User: How does an antibody grip a surface where acidic and basic side chains crowd around a few hydrophobic ones, and burying a charge without a partner is costly? That is the problem at this site on a Gp49 family protein from Brucella.

The target sequence is: MSKEYEAQVDRMIKDAGLTAPRVTPEHIDSLIVDKTFTVLPSGKVMVCEITLKNGFTVRGEASAVSKENFNEEIGRKVSFDKARAQIWPLEGYRLQNDLYIANLPE

The starting antibody Fv is: VH: QVQLQESGPGLVQPSQSLSITCTVSGFSDDLGNIHWVRQSPGKGLEWLGVIFIGDSPNYNAAFISRLSISKDNSKSQVFFKMNSLQTNDTAIYFCVRLDPGYGAMGYWGQGTLVTVSA VL: DVLMTQTPLSLPVSLGDQASISCRSSQTLLDFLGETDLEWYLQKPGQSPKLLIYKVSNLASGVPDRFSGSGSGTDFTLKISRVEAADLGVYYCFQDHFLKFTFGGGTKLEIK

Folding the sequences together gives this model.
Amino acid sequence: MSKEYEAQVDRMIKDAGLTAPRVTPEHIDSLIVDKTFTVLPSGKVMVCEITLKNGFTVRGEASAVSKENFNEEIGRKVSFDKARAQIWPLEGYRLQNDLYIANLPE
Amino acid sequence: QVQLQESGPGLVQPSQSLSITCTVSGFSDDLGNIHWVRQSPGKGLEWLGVIFIGDSPNYNAAFISRLSISKDNSKSQVFFKMNSLQTNDTAIYFCVRLDPGYGAMGYWGQGTLVTVSA
Amino acid sequence: DVLMTQTPLSLPVSLGDQASISCRSSQTLLDFLGETDLEWYLQKPGQSPKLLIYKVSNLASGVPDRFSGSGSGTDFTLKISRVEAADLGVYYCFQDHFLKFTFGGGTKLEIK
């Protein structure tokens, strides 16, 4: 591998915006285009489905011990936060794979 | 029916701050991703920033030092604040909601004219 | 930053003409998933902008099929097969690439 090749790979990484190779909250949020909420038939579980810009979805849930303790505002926040948390490992894997591909021999 | 309404000051003096409130209605409890765009005769449409569903903002690099975008989901409102206005900041300011069906800016407010003049 | 250059700045036409508007980016808009978020907006006099085309070539609902979008990489084109009076106004391309959002400078479609 030549110094020219190493410089080319470094340029590709910088051009792709990978100079700080980590997933950020802003990046995660930029992928989200919609969220929806569904209360399951028991009346004590809320599911959030997040739709990403590529059409993929992730889900999170919030539940109470009893129907009487179920609060929709809390359920919405907790289920959304759990759904959003599922995006992080997906983007972590994708970033790692992009870096791996960028470093492959031609 | 989806509606966005900008409420701004109209006239601002140089070096003062601009505050605009965008009120979003027609969506049940979900503001969505809200973008801010301005239009001036010399520059046409200019993207300024966004606040995402996940509450993170992202700003045009040219404005990041003087622009902040925040929101109150319970009031269905988004707040635009820009400091240190000059006469070339005279423009129509729009708030714009992402249409999740297209992944694009599908819902535009009517716009509010802000004139920066001594 | 990604610069978006539109040509022409002004496009005088007769009704019924074909029109073609170009948008060029300073870098490729192809993302790692093979997608391109390139959009076209029309602003008619006295109105807010309206989405015409998303993801290069997809028509938004209610947009007539005399509009078409094409292109890849850095070069994108909007075409109108037969210009009608309702099509007059300023056309903007817009891109979303790695958290960088940019409008083109606009193209005014107007009667000769």
């Amino acid at each position: 591998m030549s110094k020219e090749y190493e410089a080319q790979v470094d340029r590709m990484i910088k051009d792709a915006g990978l100079t700080a190779p980590r997933v950020t909250p802003e990046h995660i949020d930029s992928l989200i285009v919609d969220k929806t909420f569904t209360v399951l038939p028991s009346g004590k579980v809320m599911v959030c489905e997040i739709t990403l810009k590529n059409g993929f979805t992730v889900r999170g849930e919030a539940s109470a011990v009893s129907k009487e303790n179920f609060n929709e505002e809390i359920g919405r926040k907790v289920s959304f936060d759990k759904a959003r948390a599922q995006i992080w490992p997906l983007e972590g894997y994708r970033l790692q794979n992009d870096l791996y591909i960028a470093n492959l021999p031609e | 029916q989806v509606q966005l309404q900008e409420s701004g000051p109209g006239l601002v003096q140089p070096s003062q701050s601009l505050s605009i409130t965008c009120t979003v209605s027609g969506f049940s409890d979900d503001l969505g991703n809200i973008h801010w765009v301005r239009q001036s005769p010399g520059k046409g449409l200019e993207w300024l920033g966004v606040i995402f569903i996940g509450d993170s903002p992202n700003y045009n690099a040219a404005f990041i030092s003087r622009l902040s975008i925040s929101k109150d989901n319970s009031k269905s409102q988004v707040f635009f604040k820009m400091n240190s206005l000059q006469t070339n900041d005279t423009a129509i300011y729009f708030c714009v909601r992402l249409d999740p069906g297209y992944g694009a800016m599908g819902y535009w407010g009517q716009g509010t004219l802000v004139t920066v003049s001594a | 930053d990604v610069l978006m250059t539109q040509t022409p700045l002004s496009l005088p036409v007769s009704l019924g003409d074909q029109a073609s508007i170009s948008c060029r980016s300073s870098q490729t808009l192809l993302d790692f998933l093979g997608e391109t978020d390139l959009e076209w907006y029309l602003q008619k006099p006295g109105q807010s902008p309206k989405l015409l085309i998303y993801k290069v070539s997809n028509l938004a609902s209610g947009v007539p099929d005399r509009f078409s979008g094409s292109g890849s990489g850095t070069d994108f084109t909007l075409k109108i097969s037969r210009v009608e009076a309702a099509d007059l106004g300023v056309y903007y391309c817009f891109q979303d690439h790695f958290l960088k959002f940019t409008f083109g400078g606009g193209t005014k479609l107007e009667i000769k």

Model: It needs to cover the nonpolar patches while satisfying the polar groups beside them. All structures and outcomes here are inferred by computation, not measured. Residues are numbered sequentially along each chain, without an antibody numbering scheme. Each variant is compared with the working design, the best so far.

User: If the binder carried heavy-chain D29Q/F52W, would its predicted binding get stronger?

Model: No, it is predicted to weaken greatly. Heavy-chain D29 in CDR-H1 only grazes target R76, while F52 in CDR-H2 rests against the target's helical D29 and S30. The variant has no reliable pose. Tryptophan may fit that surface poorly, but the two mutations cannot be separated.

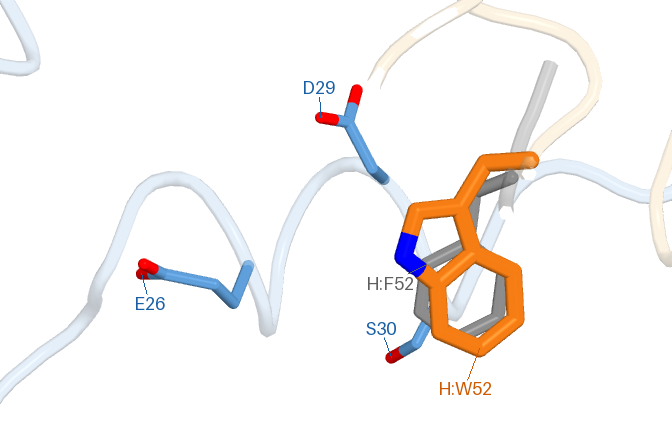
Heavy-chain F52W beside target E26, D29 and S30, with the old side chain gray, the new one orange and target residues blue. Dashes in these pictures mark polar contacts in a single prediction; a bond that most other predictions lack is treated as absent in the text.

User: True or false: heavy-chain P100I/light-chain D37Y would outperform the working design.

Model: False, it is expected to underperform badly. Heavy-chain P100 in CDR-H3 lies against target V33 and D34, and light-chain D37 in CDR-L1 forms a salt bridge with target K53. No dependable pose remains. Losing proline's backbone constraint, the charge pair, or both could be responsible.

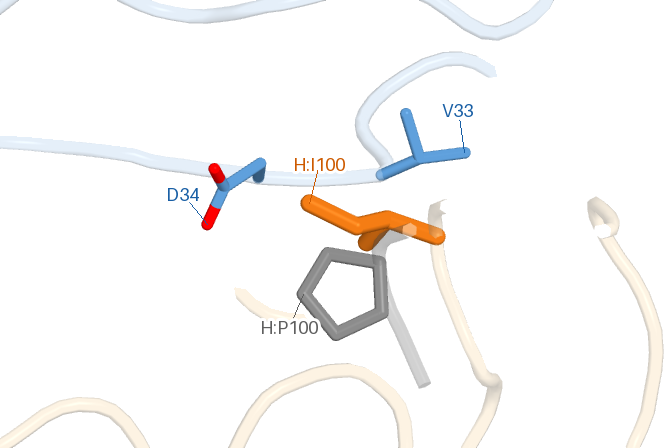
Heavy-chain P100I beside target V33 and D34.

User: Is heavy-chain N33M/F52K affinity-enhancing, affinity-reducing or neutral in the predictions?

Model: Strongly affinity-reducing, as modelled. Heavy-chain N33 in CDR-H1 hydrogen-bonds to the backbone of target I32, which methionine is poorly equipped to do, and lysine replaces the flat ring of F52 with a flexible, charged chain. The new contacts are unknown because the pose is uncertain.

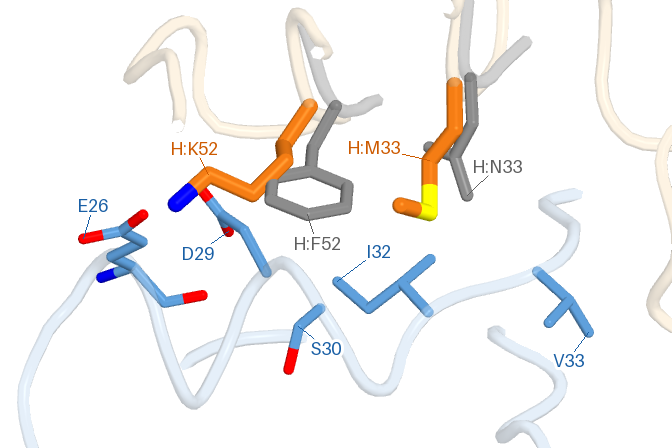
Heavy-chain N33M/F52K laid onto the earlier design's pose, near target D29, S30 and I32.

User: Does heavy-chain D30H/light-chain L33G give the target a stronger predicted partner?

Model: Yes, a much stronger predicted partner, and it becomes the working design. Heavy-chain D30 in CDR-H1 touches target K35 but puts a negative charge near target D34. Histidine packs against both and hydrogen-bonds to D34 and the K35 backbone. Light-chain L33 in CDR-L1 only brushes target N54 and R94, and glycine makes no lasting contact. Trading repulsion for hydrogen bonds is a plausible explanation, though glycine may contribute too.

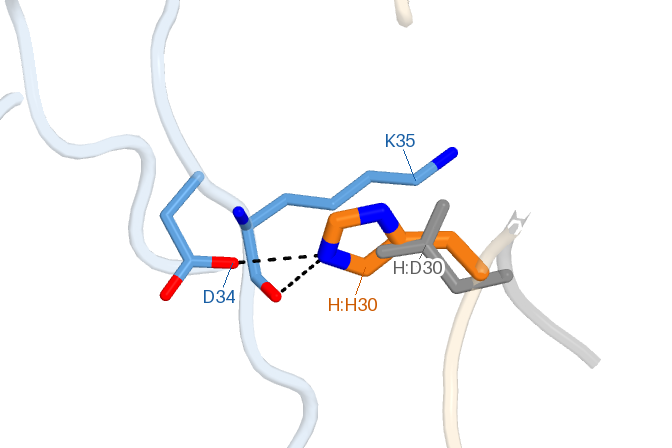
Heavy-chain D30H beside target D34 and K35.

User: Would heavy-chain H30N/light-chain G33L strengthen predicted binding?

Model: No, it is predicted to weaken sharply. Heavy-chain N30 keeps both hydrogen bonds and the contact with target K35, but no longer packs against D34. The restored light-chain leucine just grazes target N54. Those hydrogen bonds alone seem insufficient: the histidine ring, the glycine or both may matter.

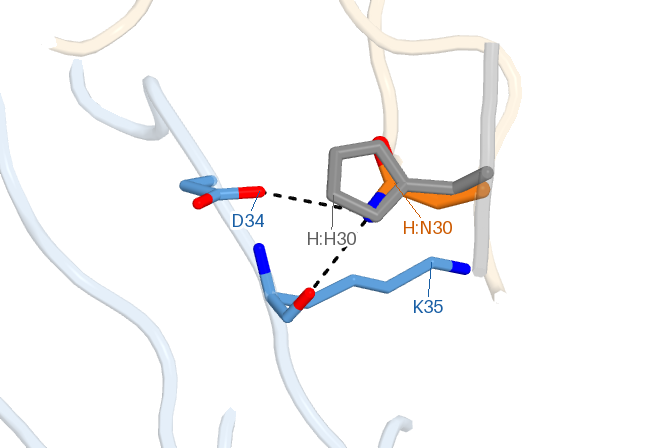
Heavy-chain H30N beside target D34 and K35.

User: True or false: heavy-chain G103V/light-chain F32R would beat the working design.

Model: True, it is predicted to bind better, and both mutations are carried forward. Heavy-chain G103 in CDR-H3 has no persistent contact, whereas valine reaches target V33 and K53. In CDR-L1, light-chain F32 lies against target V9, M12, I13, R94 and D98. Arginine keeps only D98, but adds a salt bridge to it. The added nonpolar packing and charge pair may together outweigh the lost aromatic contacts.

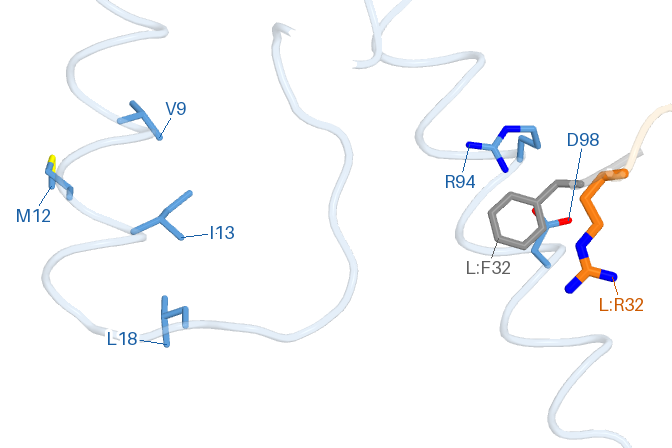
Light-chain F32R among target V9, M12, I13, R94 and D98.

User: How would you classify heavy-chain H30D/N33F for predicted affinity?

Model: Strongly affinity-reducing in the predictions. Heavy-chain D30 loses histidine's hydrogen bond and packing with target D34, and hardly reaches K35. Heavy-chain F33 leans on target S30 but gives up the bond to the I32 backbone. Heavy-chain S56 also loses its backbone hydrogen bond to target D29, so the damage probably spreads through the polar network.

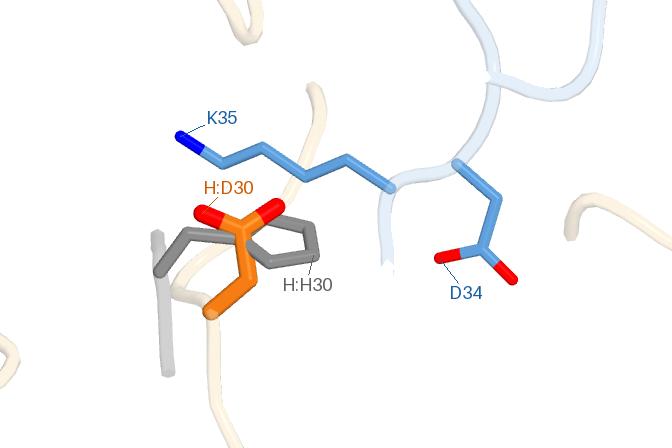
Heavy-chain H30D beside target D34 and K35.

User: Does heavy-chain P100R/light-chain L99S make a stronger partner?

Model: No, a far weaker one is predicted. Heavy-chain R100 abandons proline's packing on target V33 and D34 and brings a positive charge near K53. Light-chain L99 in CDR-L3 rests on target E26 and S30, and serine instead hydrogen-bonds to the E26 backbone and to S30. The pose shifts, separating heavy-chain I53 from target D34 and F80 and breaking the heavy-chain S56 backbone bond. The new hydrogen bonds apparently cannot offset these losses.

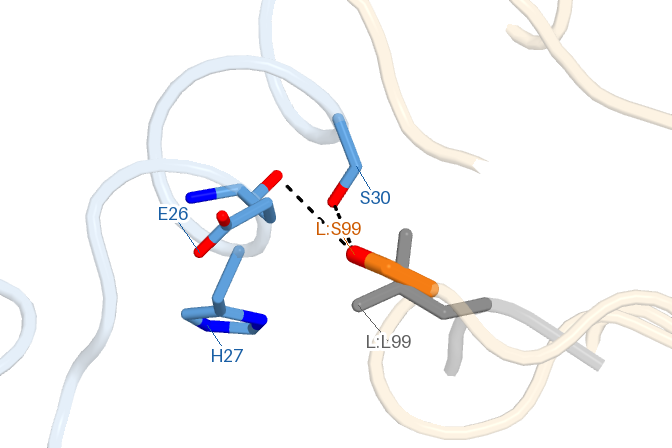
Light-chain L99S beside target E26, H27 and S30.

User: If the binder carried heavy-chain F52L/I53F, would it hold the target more tightly?

Model: No, its predicted hold is far weaker. In CDR-H2, heavy-chain F52 covers target D29 and S30, while I53 nestles among target I32, V33, D34, K35 and F80. The variant finds no trustworthy pose. Both replacements are hydrophobic, which suggests that shape matters at one or both positions.

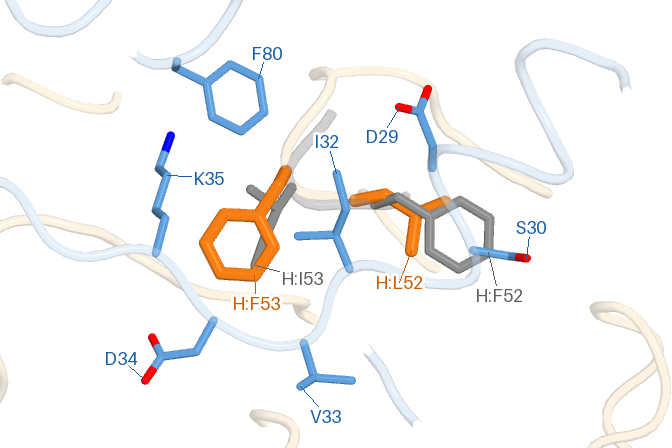
Heavy-chain F52L/I53F near target D29, S30, I32 through K35, and F80.

User: True or false: heavy-chain N33M/D55W would outperform the working design.

Model: False, it is expected to fall far behind. Methionine again removes the amide that bonds to the target I32 backbone. Heavy-chain D55 in CDR-H2 only skims target K3 and D29, and tryptophan adds considerable bulk there. With no reliable pose, either mutation could be the cause.

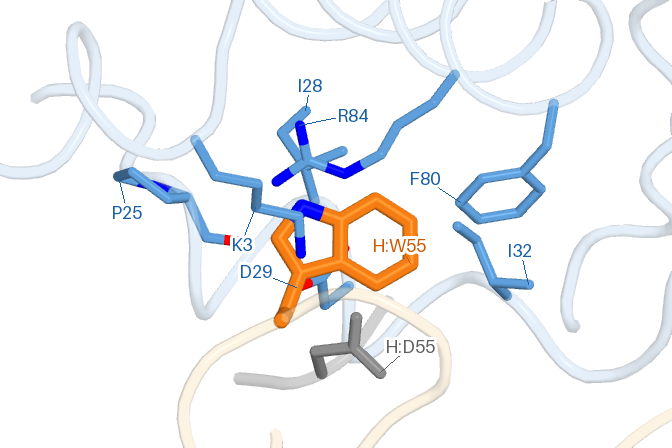
Heavy-chain D55W laid onto the earlier design's pose, near target K3, D29, F80 and R84.

User: Is heavy-chain I53V/light-chain D96N enhancing, reducing or neutral?

Model: Predicted affinity is greatly reduced. The shorter heavy-chain V53 still touches target I32, K35 and F80, but loses V33 and D34. Light-chain D96 in CDR-L3 forms a salt bridge with target K53, which neutral asparagine scarcely contacts. Both mutations are conservative, yet each removes a specific interaction.

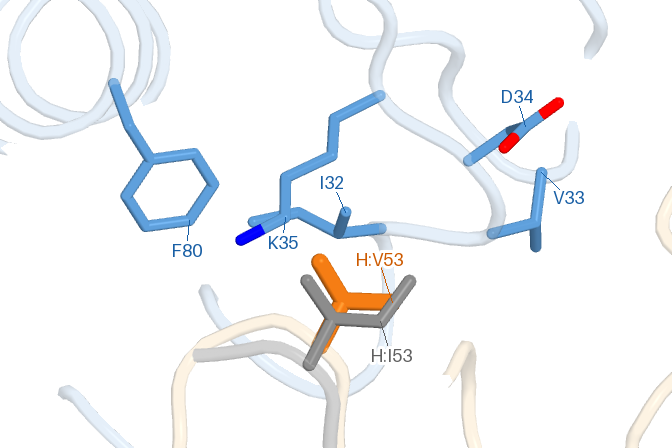
Heavy-chain I53V among target I32, V33, D34, K35 and F80.

User: Does heavy-chain D55S/light-chain R32T give the target a stronger partner?

Model: No, a weaker one, as computed. Heavy-chain S55 loses a faint contact with target K3 and still grazes D29. Light-chain T32 stays against target D98, with a hydrogen bond replacing arginine's salt bridge. The lost charge pair is the more visible change, though its effect is not isolated.

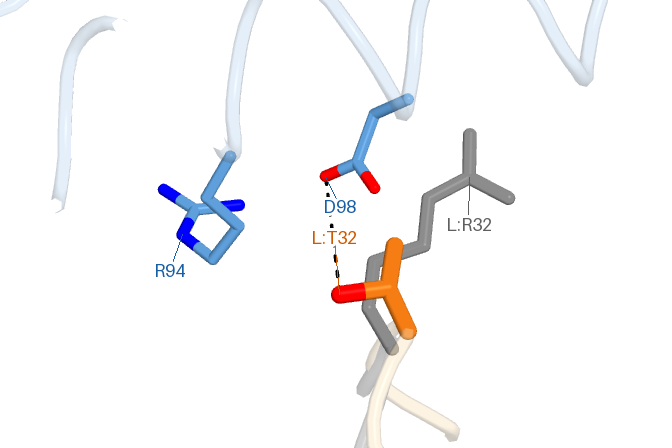
Light-chain R32T beside target R94 and D98.

User: Would light-chain F98L/L99H make predicted binding stronger?

Model: No, predicted binding stays about the same, so the working design is kept. Neither residue at light-chain 98 in CDR-L3 makes steady contact. Light-chain H99 stays against target S30 and gains a hydrogen bond to it, but leaves E26, while heavy-chain P100 loses target V33. Gains and losses may cancel.

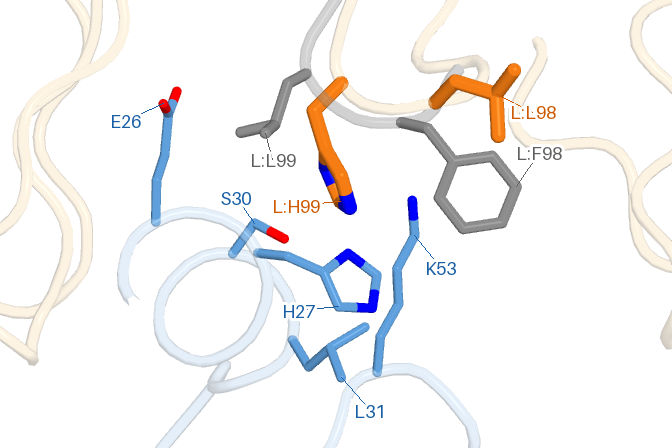
Light-chain F98L/L99H near target E26, H27, S30 and K53.

User: True or false: light-chain D37Y/F101Y would beat the working design.

Model: True, it is predicted to bind better and becomes the working design. Light-chain Y37 trades a salt bridge for packing against target K53, whose long hydrocarbon stem can suit an aromatic ring. Light-chain Y101 in CDR-L3 newly brushes target S30, and L99 gains target H27. Since D37Y is tolerated here, P100I looks the likelier cause of their earlier joint loss, although the surrounding design has changed.

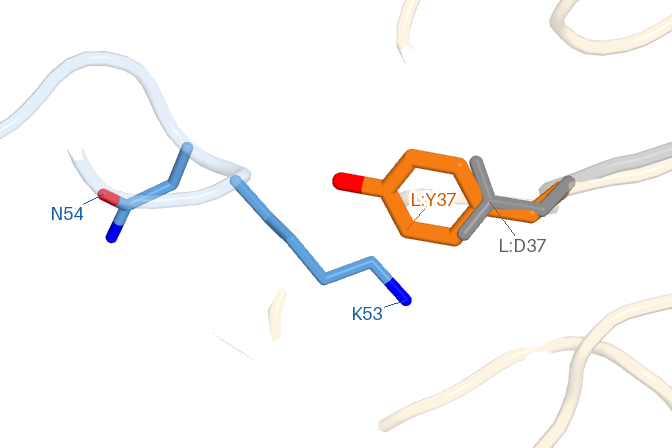
Light-chain D37Y beside target K53 and N54.

User: How does heavy-chain L98E/P100H classify?

Model: Strongly affinity-reducing, by prediction. Heavy-chain L98 and P100 in CDR-H3 both cover target V33, and P100 also touches D34. The variant has no credible pose. A carboxylate and a polar ring probably make a poor cover for that valine.

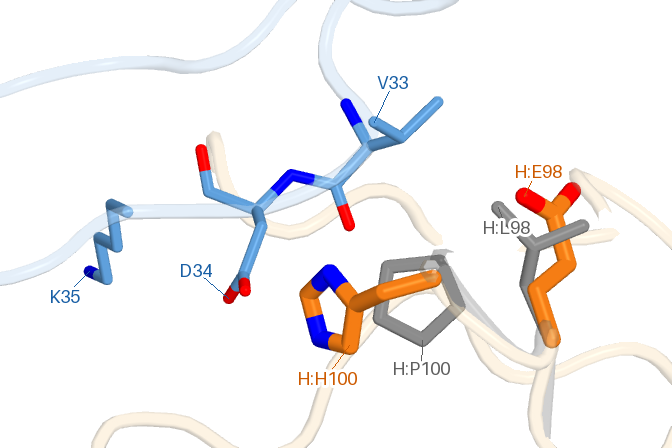
Heavy-chain L98E/P100H laid onto the earlier design's pose, near target V33, D34 and K35.

User: Is heavy-chain N33H/D55A a stronger partner for the target?

Model: No, it is modelled as much weaker. Yet heavy-chain H33 keeps the hydrogen bond to the target I32 backbone, and A55 loses only a glancing contact with target K3 while still brushing D29. The contacts do not explain so large a drop.

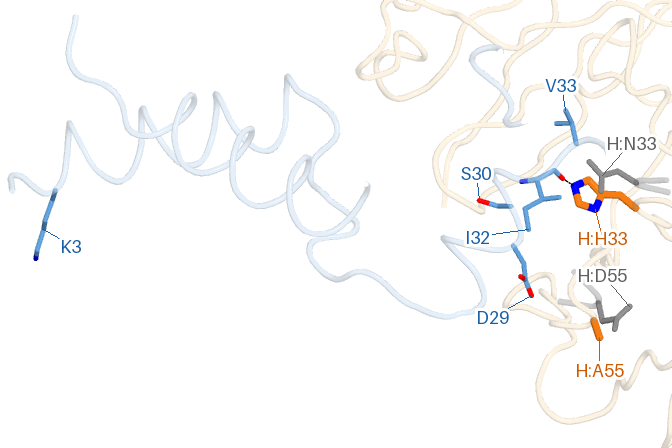
Heavy-chain N33H/D55A near target K3, D29 and I32.

User: If the binder carried light-chain R32W/Y37P, would binding get stronger?

Model: No, it is predicted to weaken. Light-chain R32, which now packs against target D98 without a clear salt bridge, gives way to a tryptophan resting on target R94. Light-chain P37 loses tyrosine's contact with target K53 and may also distort CDR-L1.

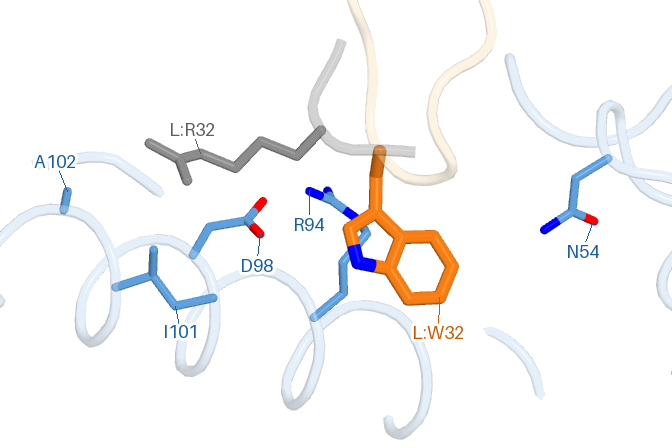
Light-chain R32W near target N54, R94 and D98.

User: Which design is best overall?

Model: The working design, with heavy-chain D30H/G103V and light-chain F32R/L33G/D37Y/F101Y. It is predicted to bind far better than the start, with a confidently modelled interface.

Its sequence is: VH: QVQLQESGPGLVQPSQSLSITCTVSGFSDHLGNIHWVRQSPGKGLEWLGVIFIGDSPNYNAAFISRLSISKDNSKSQVFFKMNSLQTNDTAIYFCVRLDPGYVAMGYWGQGTLVTVSA VL: DVLMTQTPLSLPVSLGDQASISCRSSQTLLDRGGETYLEWYLQKPGQSPKLLIYKVSNLASGVPDRFSGSGSGTDFTLKISRVEAADLGVYYCFQDHFLKYTFGGGTKLEIK

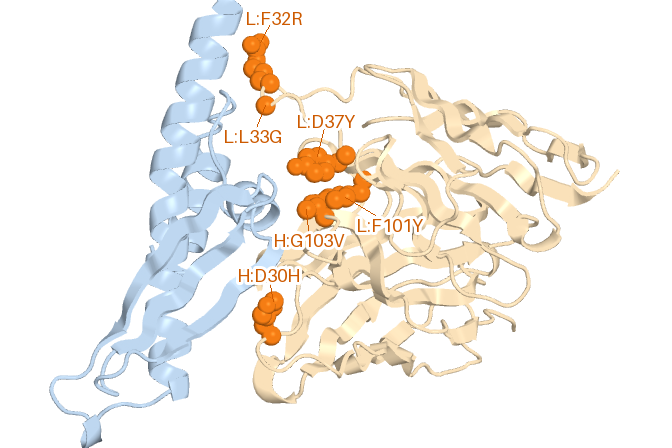
The whole final complex, with the target pale blue, the binder pale orange and side chains that differ from the start as orange spheres.

User: What does this target want from a binder?

Model: The predictions favor close-fitting cover over target I32 through K35: heavy-chain isoleucine at 53, leucine at 98, proline at 100 and valine at 103. Alongside these, they favor histidine at heavy-chain 30 to pack and hydrogen-bond with target D34 and K35, and asparagine at heavy-chain 33 for the I32 backbone. The target helix spanning E26 to S30 suits heavy-chain F52 and light-chain L99 for packing, with heavy-chain S56 supplying hydrogen bonds. Target K53 suits an acid at light-chain 96 and an aromatic ring at light-chain 37, while target D98 suits arginine at light-chain 32.

The predictions argue against an acid facing target D34, a base near target K53, polar replacements over target V33, and reshaping heavy-chain 33, 52 or 53. Extra hydrogen bonds do not reliably make up for lost packing. Because every variant changes two residues, these preferences for individual positions remain inferences.